Designing a minibinder against a ferredoxin from Sphingomonadales

Target, ferredoxin from Sphingomonadales: MKHCIDLCHDCHRVCLETLAHCLSLGGKHAEAGHINALLDCITTCSACVDLMTRNSPIHAQMCATCAEACRRCAESCEAMDDPQCRRCAEVCRACEASCREMGALAHHHA
Starting design, a 76-residue minibinder: SVDEVVAAMRQIMQDPDLSPEQKLDEVARIVRQFMEQNPGRDEHDYGQALVRIVQVARRLDPKLLEALLESFGRNR

Structure prediction before any mutation:
């Protein structure tokens, strides 16, 4: 759990930095689909950190949602020809994998 | 500050003398000014402020966020 918390915290931070970067650039970087993917990742990663830290009984369900948000954000960032977006995609892919594993635990012997 | 931006957005959206297009134009102007006034502060804090502005825009008018993002996309 601590590893997933750390990844979500890092992903949240990088997505915030990437949001600011992309809005400042404008153009295709500020297209609604891309910005909404970043916002979804920011929201779910923040929620994941909170729920996991408190050992909330619904943290695994949030992690499953966060994994999907991270996957979509990574795909959106990978479509950009931009170093900051590439870094964001890498962090999102790592977070996606960890959150998917954490979310899968909700289906085992629940 | 972000609090001043949010207060200004609320005042604009409540102004009965502004058309919907005028409301969008003024909100977009204020948000752009905030973005241009990044004085080298921590990008994490700047990102959090932008998230707050975006969330307030969505709560004030469900279509405002989409229109703001289209405005930023067209200023290529």
């Amino acid at each position: 759990m601590k590893h997933c918390i750390d990844l979500c915290h890092d992903c949240h931070r990088v997505c915030l930095e990437t949001l600011a970067h992309c809005l400042s650039l404008g153009g295709k970087h500020a297209e609604a689909g891309h910005i909404n993917a970043l916002l979804d990742c920011i929201t779910t990663c923040s929620a994941c950190v909170d729920l996991m830290t408190r050992n909330s009984p619904i943290h695994a369900q949030m992690c499953a949602t966060c994994a999907e948000a991270c996957r979509r954000c990574a795909e959106s960032c990978e479509a950009m020809d931009d170093p900051q977006c590439r870094r964001c995609a890498e962090v999102c892919r790592a977070c996606e994998a960890s959150c998917r594993e954490m979310g899968a635990l909700a289906h085992h012997h629940a | 500050s972000v609090d001043e931006v949010v207060a200004a957005m609320r005042q604009i959206m409540q102004d009965p003398d502004l058309s919907p297009e005028q409301k969008l134009d003024e909100v977009a102007r204020i948000v752009r000014q905030f973005m241009e006034q990044n004085p080298g502060r921590d990008e994490h804090d700047y990102g959090q402020a932008l998230v707050r502005i975006v969330q307030v825009a969505r709560r004030l008018d469900p279509k405002l966020l989409e229109a703001l993002l289209e405005s930023f996309g067209r200023n290529r």

Nothing here was measured in a lab: the structures are computed models, and each effect was judged by how well a structure prediction model rated the interface.

1. The first candidate carried Q55F, on helix 3 of the binder. The edit was predicted to boost affinity for the target, and it became part of the current lead. Q55 had made no steady contact, whereas F55 packed against the target's L16, L19 and L39. The binder also shifted: its V51 gained contacts with the target's L19 and A20, while its H44 lost R13 and L16. A likely reason for the gain is that a greasy ring suits a leucine-rich patch better than a polar amide does.

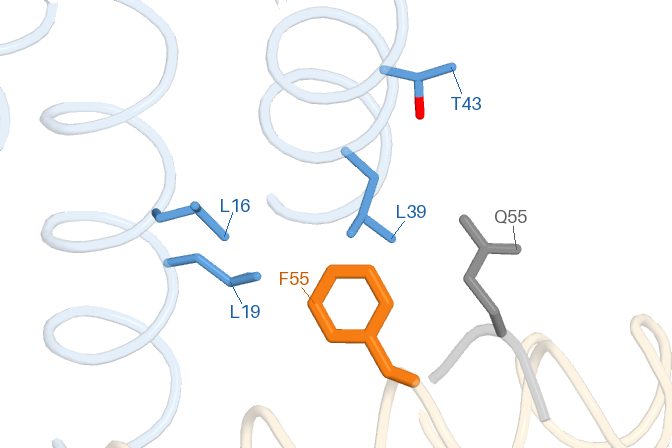
Close-up of Q55F, with the old side chain in gray, the new one in orange, and the target's L16, L19, L39 and T43 in blue. Throughout, dashed lines are the polar contacts of just the one model drawn; the text follows the consensus of the predictions, so the two can differ.

2. The next candidate joined R58Q on helix 3 to G73A on helix 4. When the pair was introduced into the current lead, predicted binding improved, and both edits were kept. Residue 58 sat at the edge throughout, grazing the target's T43 as arginine and L39 as glutamine. A73 kept G73's light contacts with the target's G27 and A30 and added one with E31. The neighboring F72 also regained a backbone hydrogen bond with G27. The two edits were not tested apart, so neither can claim the gain.

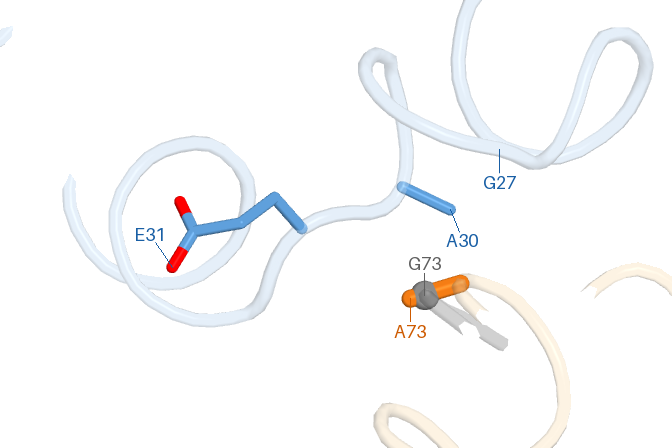
Close-up of G73A beside the target's G27, A30 and E31.

3. A73P changed that same helix 4 position. Following the edit, the complex was predicted to be less stable, so A73 stayed. P73 kept only a light touch on the target's G27, and the neighboring F72 lost both its packing on L23 and its backbone hydrogen bond with G27. Proline restricts the backbone, which may have disturbed F72 as well as position 73.

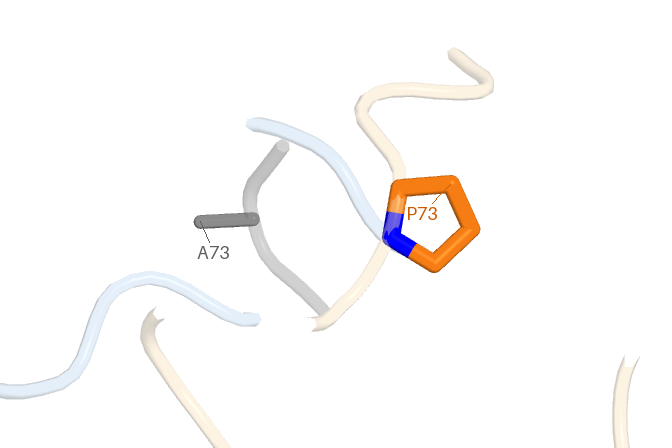
Close-up of A73P, with the old binder laid onto the new pose and no target residue close enough to be drawn.

4. F72Y altered helix 4 at the residue that packed on the target's L23 and made a backbone hydrogen bond with G27. The edit was predicted to compromise affinity severely, and F72 was retained. The model could not place Y72 with confidence, so its contacts cannot be read. Tyrosine keeps the ring but adds a polar hydroxyl, which was perhaps unwelcome near a leucine.

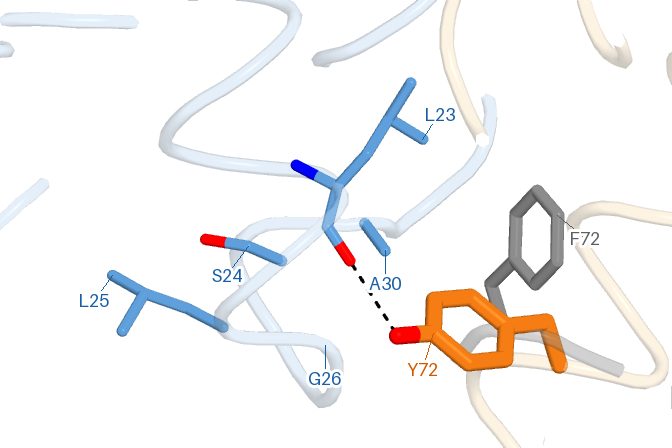
Close-up of F72Y near the target's L23, S24, L25, G26 and A30.

5. L69V and A73G were made together on helix 4. When they were introduced into the current lead, predicted binding declined sharply, and both were dropped. V69 still packed on the target's A32 and I35, and G73 still lightly touched G27, A30 and E31. Elsewhere, the binder's E43 lost a hydrogen bond to S24, and F72 lost its backbone bond with G27. Valine's smaller side chain may have filled the site less well, but the two edits cannot be separated.

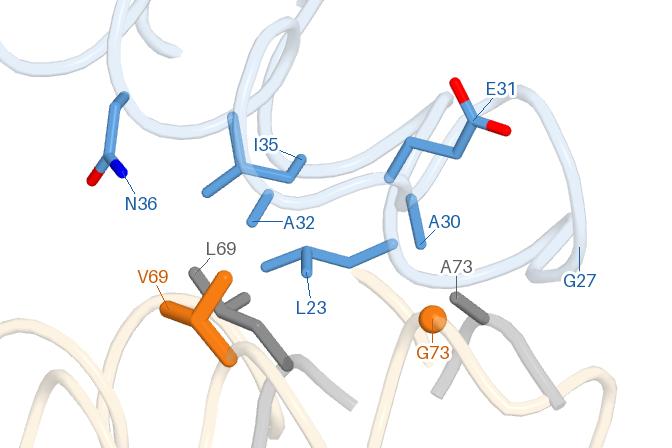
Close-up of L69V + A73G, with the target's L23, G27, A30, E31, A32, I35 and N36 drawn.

6. L69H + F72D replaced two greasy residues on helix 4. Following these edits, the complex was predicted to be far less stable, and the current lead was unchanged. L69 had packed on the target's A32 and I35, and F72 on L23, but neither replacement was placed confidently. Putting a polar ring and a negative charge at hydrophobic contacts probably hurt, though the share owed to each is unknown.

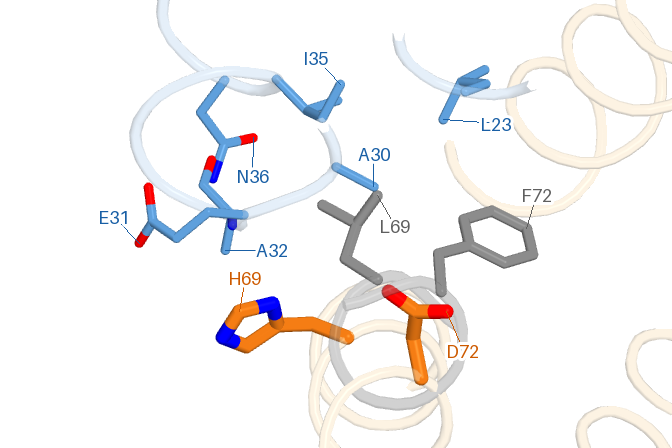
Close-up of L69H + F72D, laid onto the earlier design's pose, with the target's L23, A30, E31, A32, I35 and N36 drawn.

7. E43D shortened an acidic side chain on helix 3. The edit was predicted to spare affinity for the target, but with no gain it was not carried forward. E43 had hydrogen-bonded to the target's H21 and S24, while D43 made no steady contact. The charge was the same but the reach was shorter, and those hydrogen bonds seemed to count for little in the prediction.

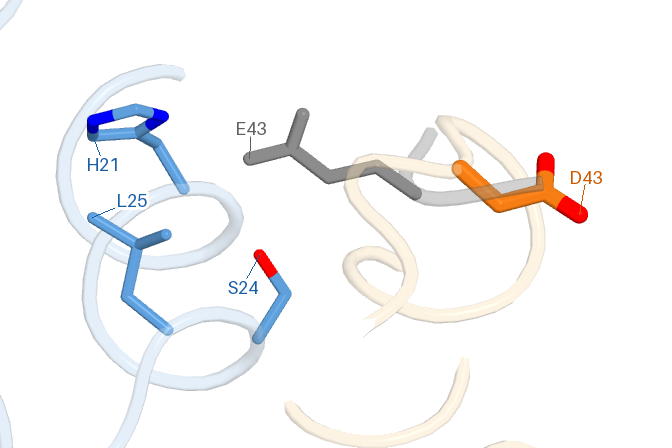
Close-up of E43D near the target's H21, S24 and L25.

8. E43A + A73Y paired a small residue on helix 3 with a large one on helix 4. When both were introduced into the current lead, predicted binding held steady, and neither was kept. A43 packed on the target's E17 instead of hydrogen-bonding to H21 and S24. Y73 packed on G27, K28 and E31 and made a backbone hydrogen bond with G27. The binder shifted too, and its V51 lost A20 while its H44 gained R13 and L16. These new contacts may have been offset by the losses.

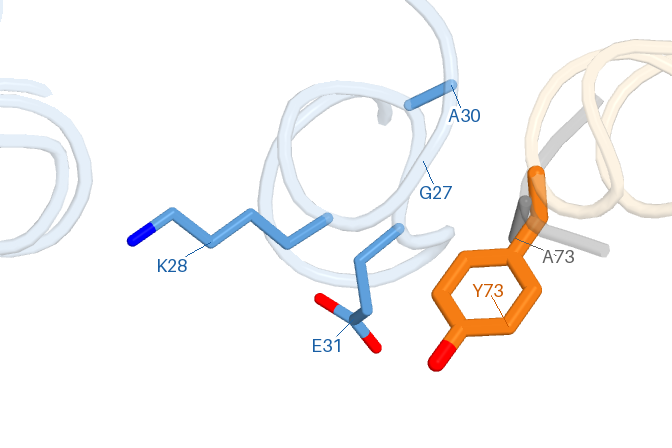
Close-up of A73Y beside the target's G27, K28, A30 and E31.

9. Y46T on helix 3, F72E on helix 4 and N75L in the end loop arrived together. Following them, the complex was predicted to be far less stable, and all three were discarded. T46 lost Y46's packing on the target's S24, and L75 lost a light touch on G27. E72 kept the backbone hydrogen bond with G27 but no longer packed on L23, where a charged side chain is a poor match. That may have mattered, but the trial does not isolate it.

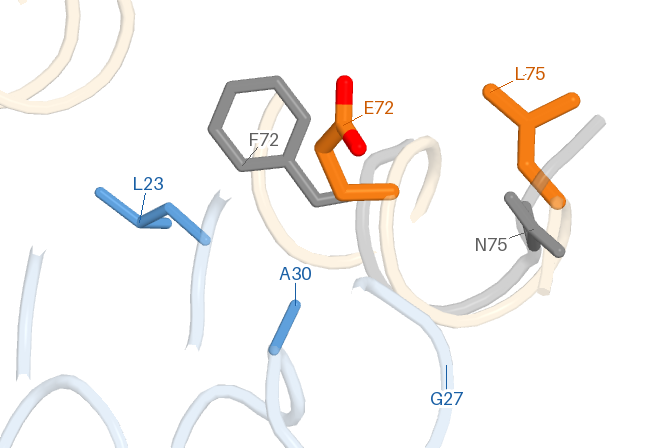
Close-up of F72E + N75L near the target's L23, G27 and A30.

10. F55L on helix 3 came with N75S in the end loop. The pair was predicted to spare affinity for the target, so the current lead kept F55 and N75. L55 only grazed the target's L39, where F55 had packed on L16, L19 and L39, and S75 lost N75's light touch on G27. Leucine is still hydrophobic, but the contacts do not explain why so little was lost.

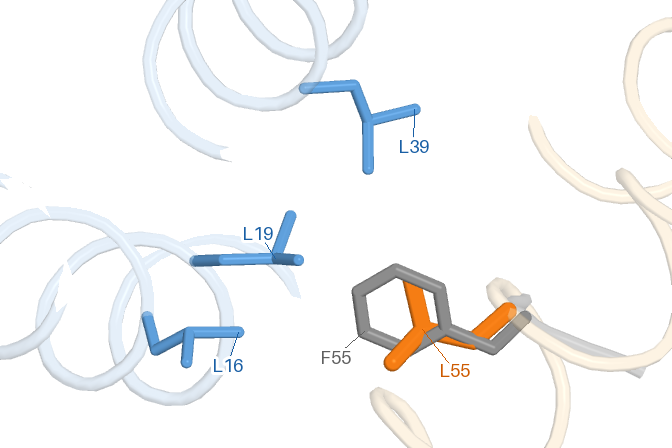
Close-up of F55L near the target's L16, L19 and L39.

11. V51I added a single carbon on helix 3. When it was introduced into the current lead, predicted binding declined, and V51 was kept. Both side chains packed on the target's L19 and A20, so the contacts do not show the cause. The extra bulk may have fitted less comfortably.

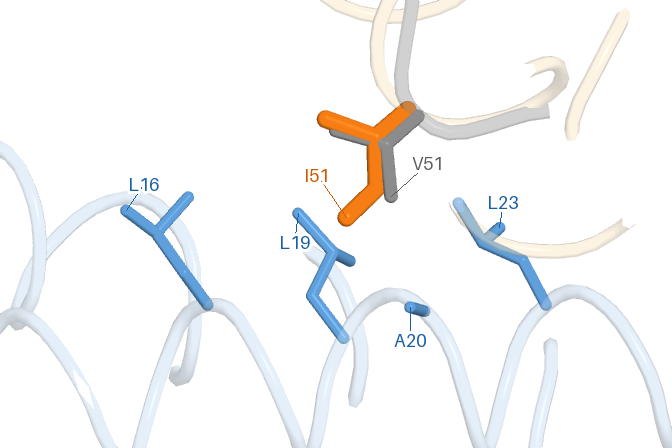
Close-up of V51I, with the target's L16, L19, A20 and L23 drawn.

12. E4R on helix 1 and V56T on helix 3 both lay away from the target. Following them, the complex was predicted to be more stable, and both joined the current lead. Neither position had a steady target contact before or after, so the contacts offer no explanation, and the credit cannot be divided.

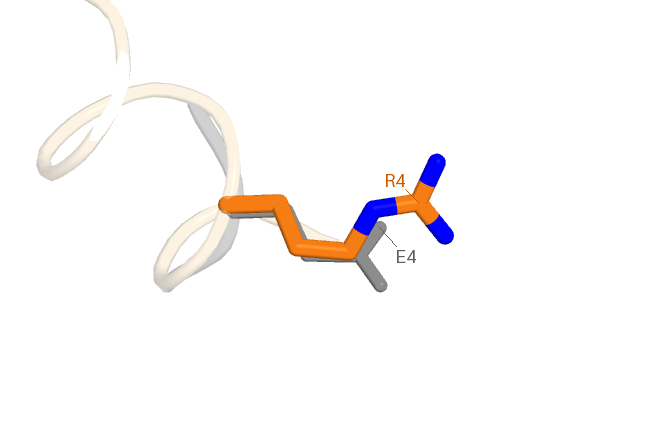
Close-up of E4R, with no target residue close enough to be drawn.

13. V51L, V54I and A73N were combined. The set was predicted to compromise affinity for the target, and none was carried forward. L51 still packed on the target's L19 and A20, but I54 kept L23 and lost L39. N73 lost A73's backbone hydrogen bond with G27 and closer packing on E31, leaving only light contacts. Reshaping the greasy side chains on helix 3 may have worsened the fit, though any of the three could be responsible.

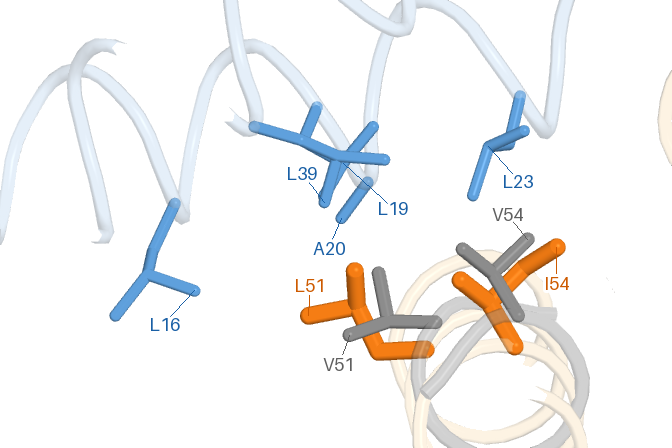
Close-up of V51L + V54I near the target's L16, L19, A20, L23 and L39.

14. M35K on helix 2 was joined by E43P and Y46L on helix 3. When all three were introduced into the current lead, predicted binding improved, and they were kept. Residue 35 made no steady contact either way. P43 replaced a hydrogen bond to the target's S24 with a light touch, and L46 likewise only grazed S24, on which Y46 had packed. The visible contacts became weaker, so they do not explain the gain, nor which edit supplied it.

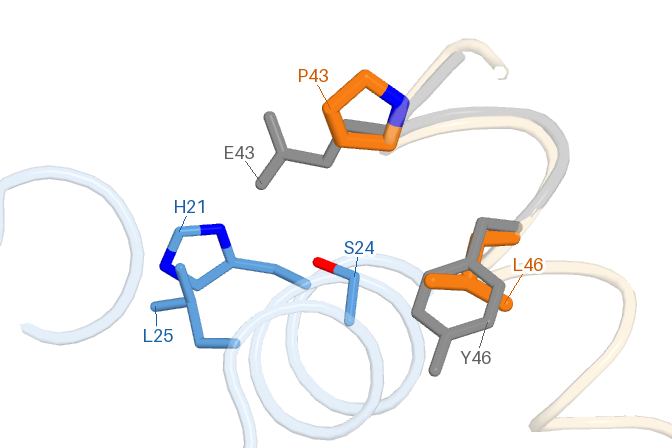
Close-up of E43P + Y46L near the target's H21, S24 and L25.

15. Q48M on helix 3 was tried with A73R on helix 4. Following the two edits, the complex was predicted to be equally stable, and the current lead stood. M48 packed on the target's A20, which Q48 had only grazed. R73 packed on G27, whereas A73 had packed on E31. The swap in contacts brought no net predicted benefit.

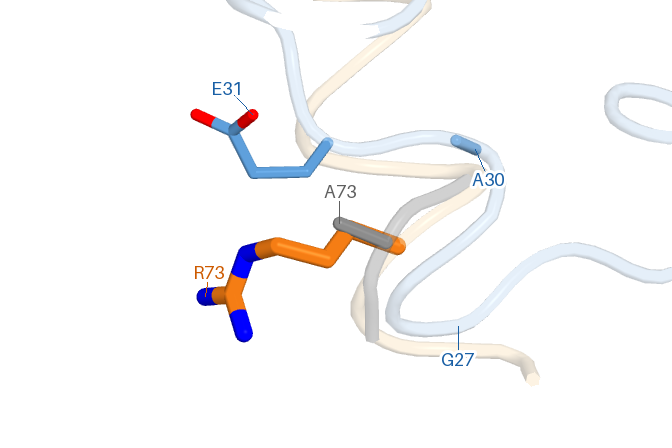
Close-up of A73R beside the target's G27, A30 and E31.

16. V51W + V54Y put two large aromatics on helix 3. The pair was predicted to compromise affinity severely, and both valines stayed. W51 only grazed the target's L19, L39 and T43, and Y54 kept L39 but lost L23. The binder shifted, and F55 lost its packing on L16, L19 and L39. The added bulk probably could not fit without displacing the helix.

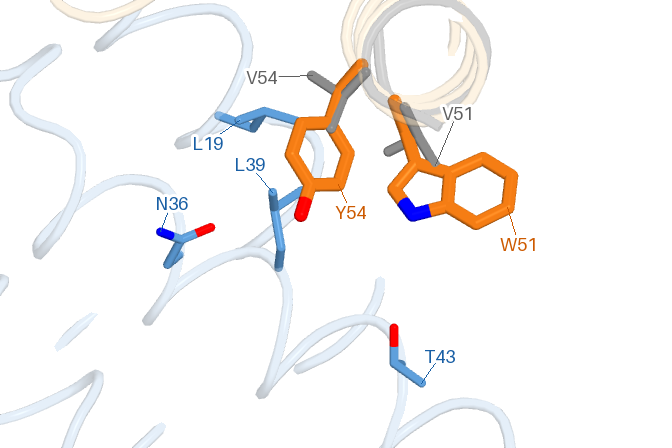
Close-up of V51W + V54Y, with the old binder laid onto the new pose and the target's L19, N36, L39 and T43 drawn.

17. V5T on helix 1, F72I on helix 4 and N75I in the end loop formed the next candidate. When they were introduced into the current lead, predicted binding declined, and none was kept. Residue 5 touched nothing, and residue 75 kept its light contacts. I72 packed on the target's A30 but lost L23 and the backbone hydrogen bond with G27. Isoleucine is greasy but lacks the aromatic ring, a possible reason for the decline.

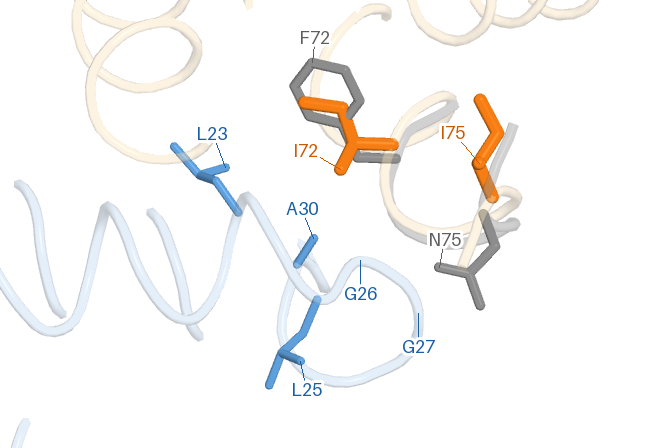
Close-up of F72I + N75I near the target's L23, L25, G26, G27 and A30.

18. G47W on helix 3 was combined with L69V and A73N on helix 4. Following these edits, the complex was predicted to be far less stable, and all were rejected. None of the new side chains was placed confidently. G47 had lain lightly against the target's A20 and S24, so a bulky tryptophan there may have clashed, but the blame cannot be assigned.

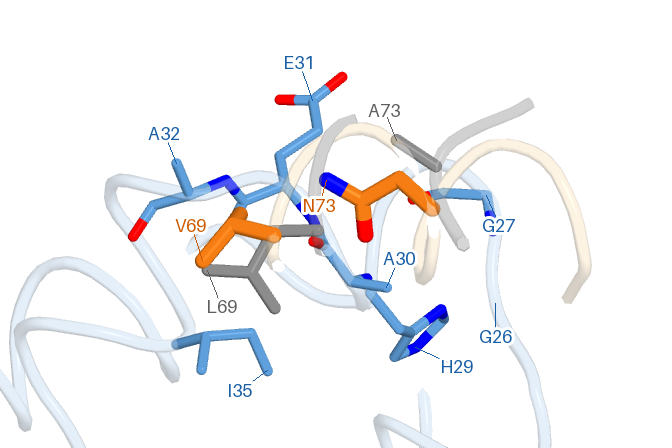
Close-up of L69V + A73N, laid onto the earlier design's pose, with the target's G26, G27, H29, A30, E31, A32 and I35 drawn.

The best design overall was the lead from candidate 14, predicted to be far better than the start: SVDRVVAAMRQIMQDPDLSPEQKLDEVARIVRQFKEQNPGRDPHDLGQALVRIVFTAQRLDPKLLEALLESFARNR

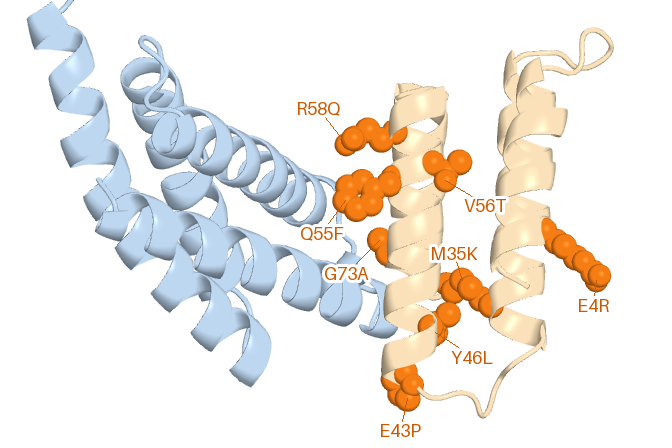
The whole final complex, with the target in pale blue, the binder in pale orange, and side chains that differ from the start as orange spheres.

What this target wants from a binder

The predictions favor a greasy face on helix 3 set against the target's leucines. V51 and V54 suit it: V51I alone was unfavorable, and larger replacements at either position appeared only in losing combinations. Position 55 favors a hydrophobic side chain over glutamine, though leucine, tested alongside N75S, did about as well as phenylalanine.

On helix 4, F72 is the least replaceable residue tested. Tyrosine alone was strongly unfavorable, and acids or isoleucine there came only in losing sets. L69 looks best left as leucine, though it was never changed alone. Position 73 tolerated alanine, and also tyrosine or arginine in neutral pairs, but proline is best avoided.

Hydrogen bonds from position 43 seem dispensable. The gains from E4R + V56T and from M35K + E43P + Y46L are worth keeping as sets, since the contacts do not reveal their cause.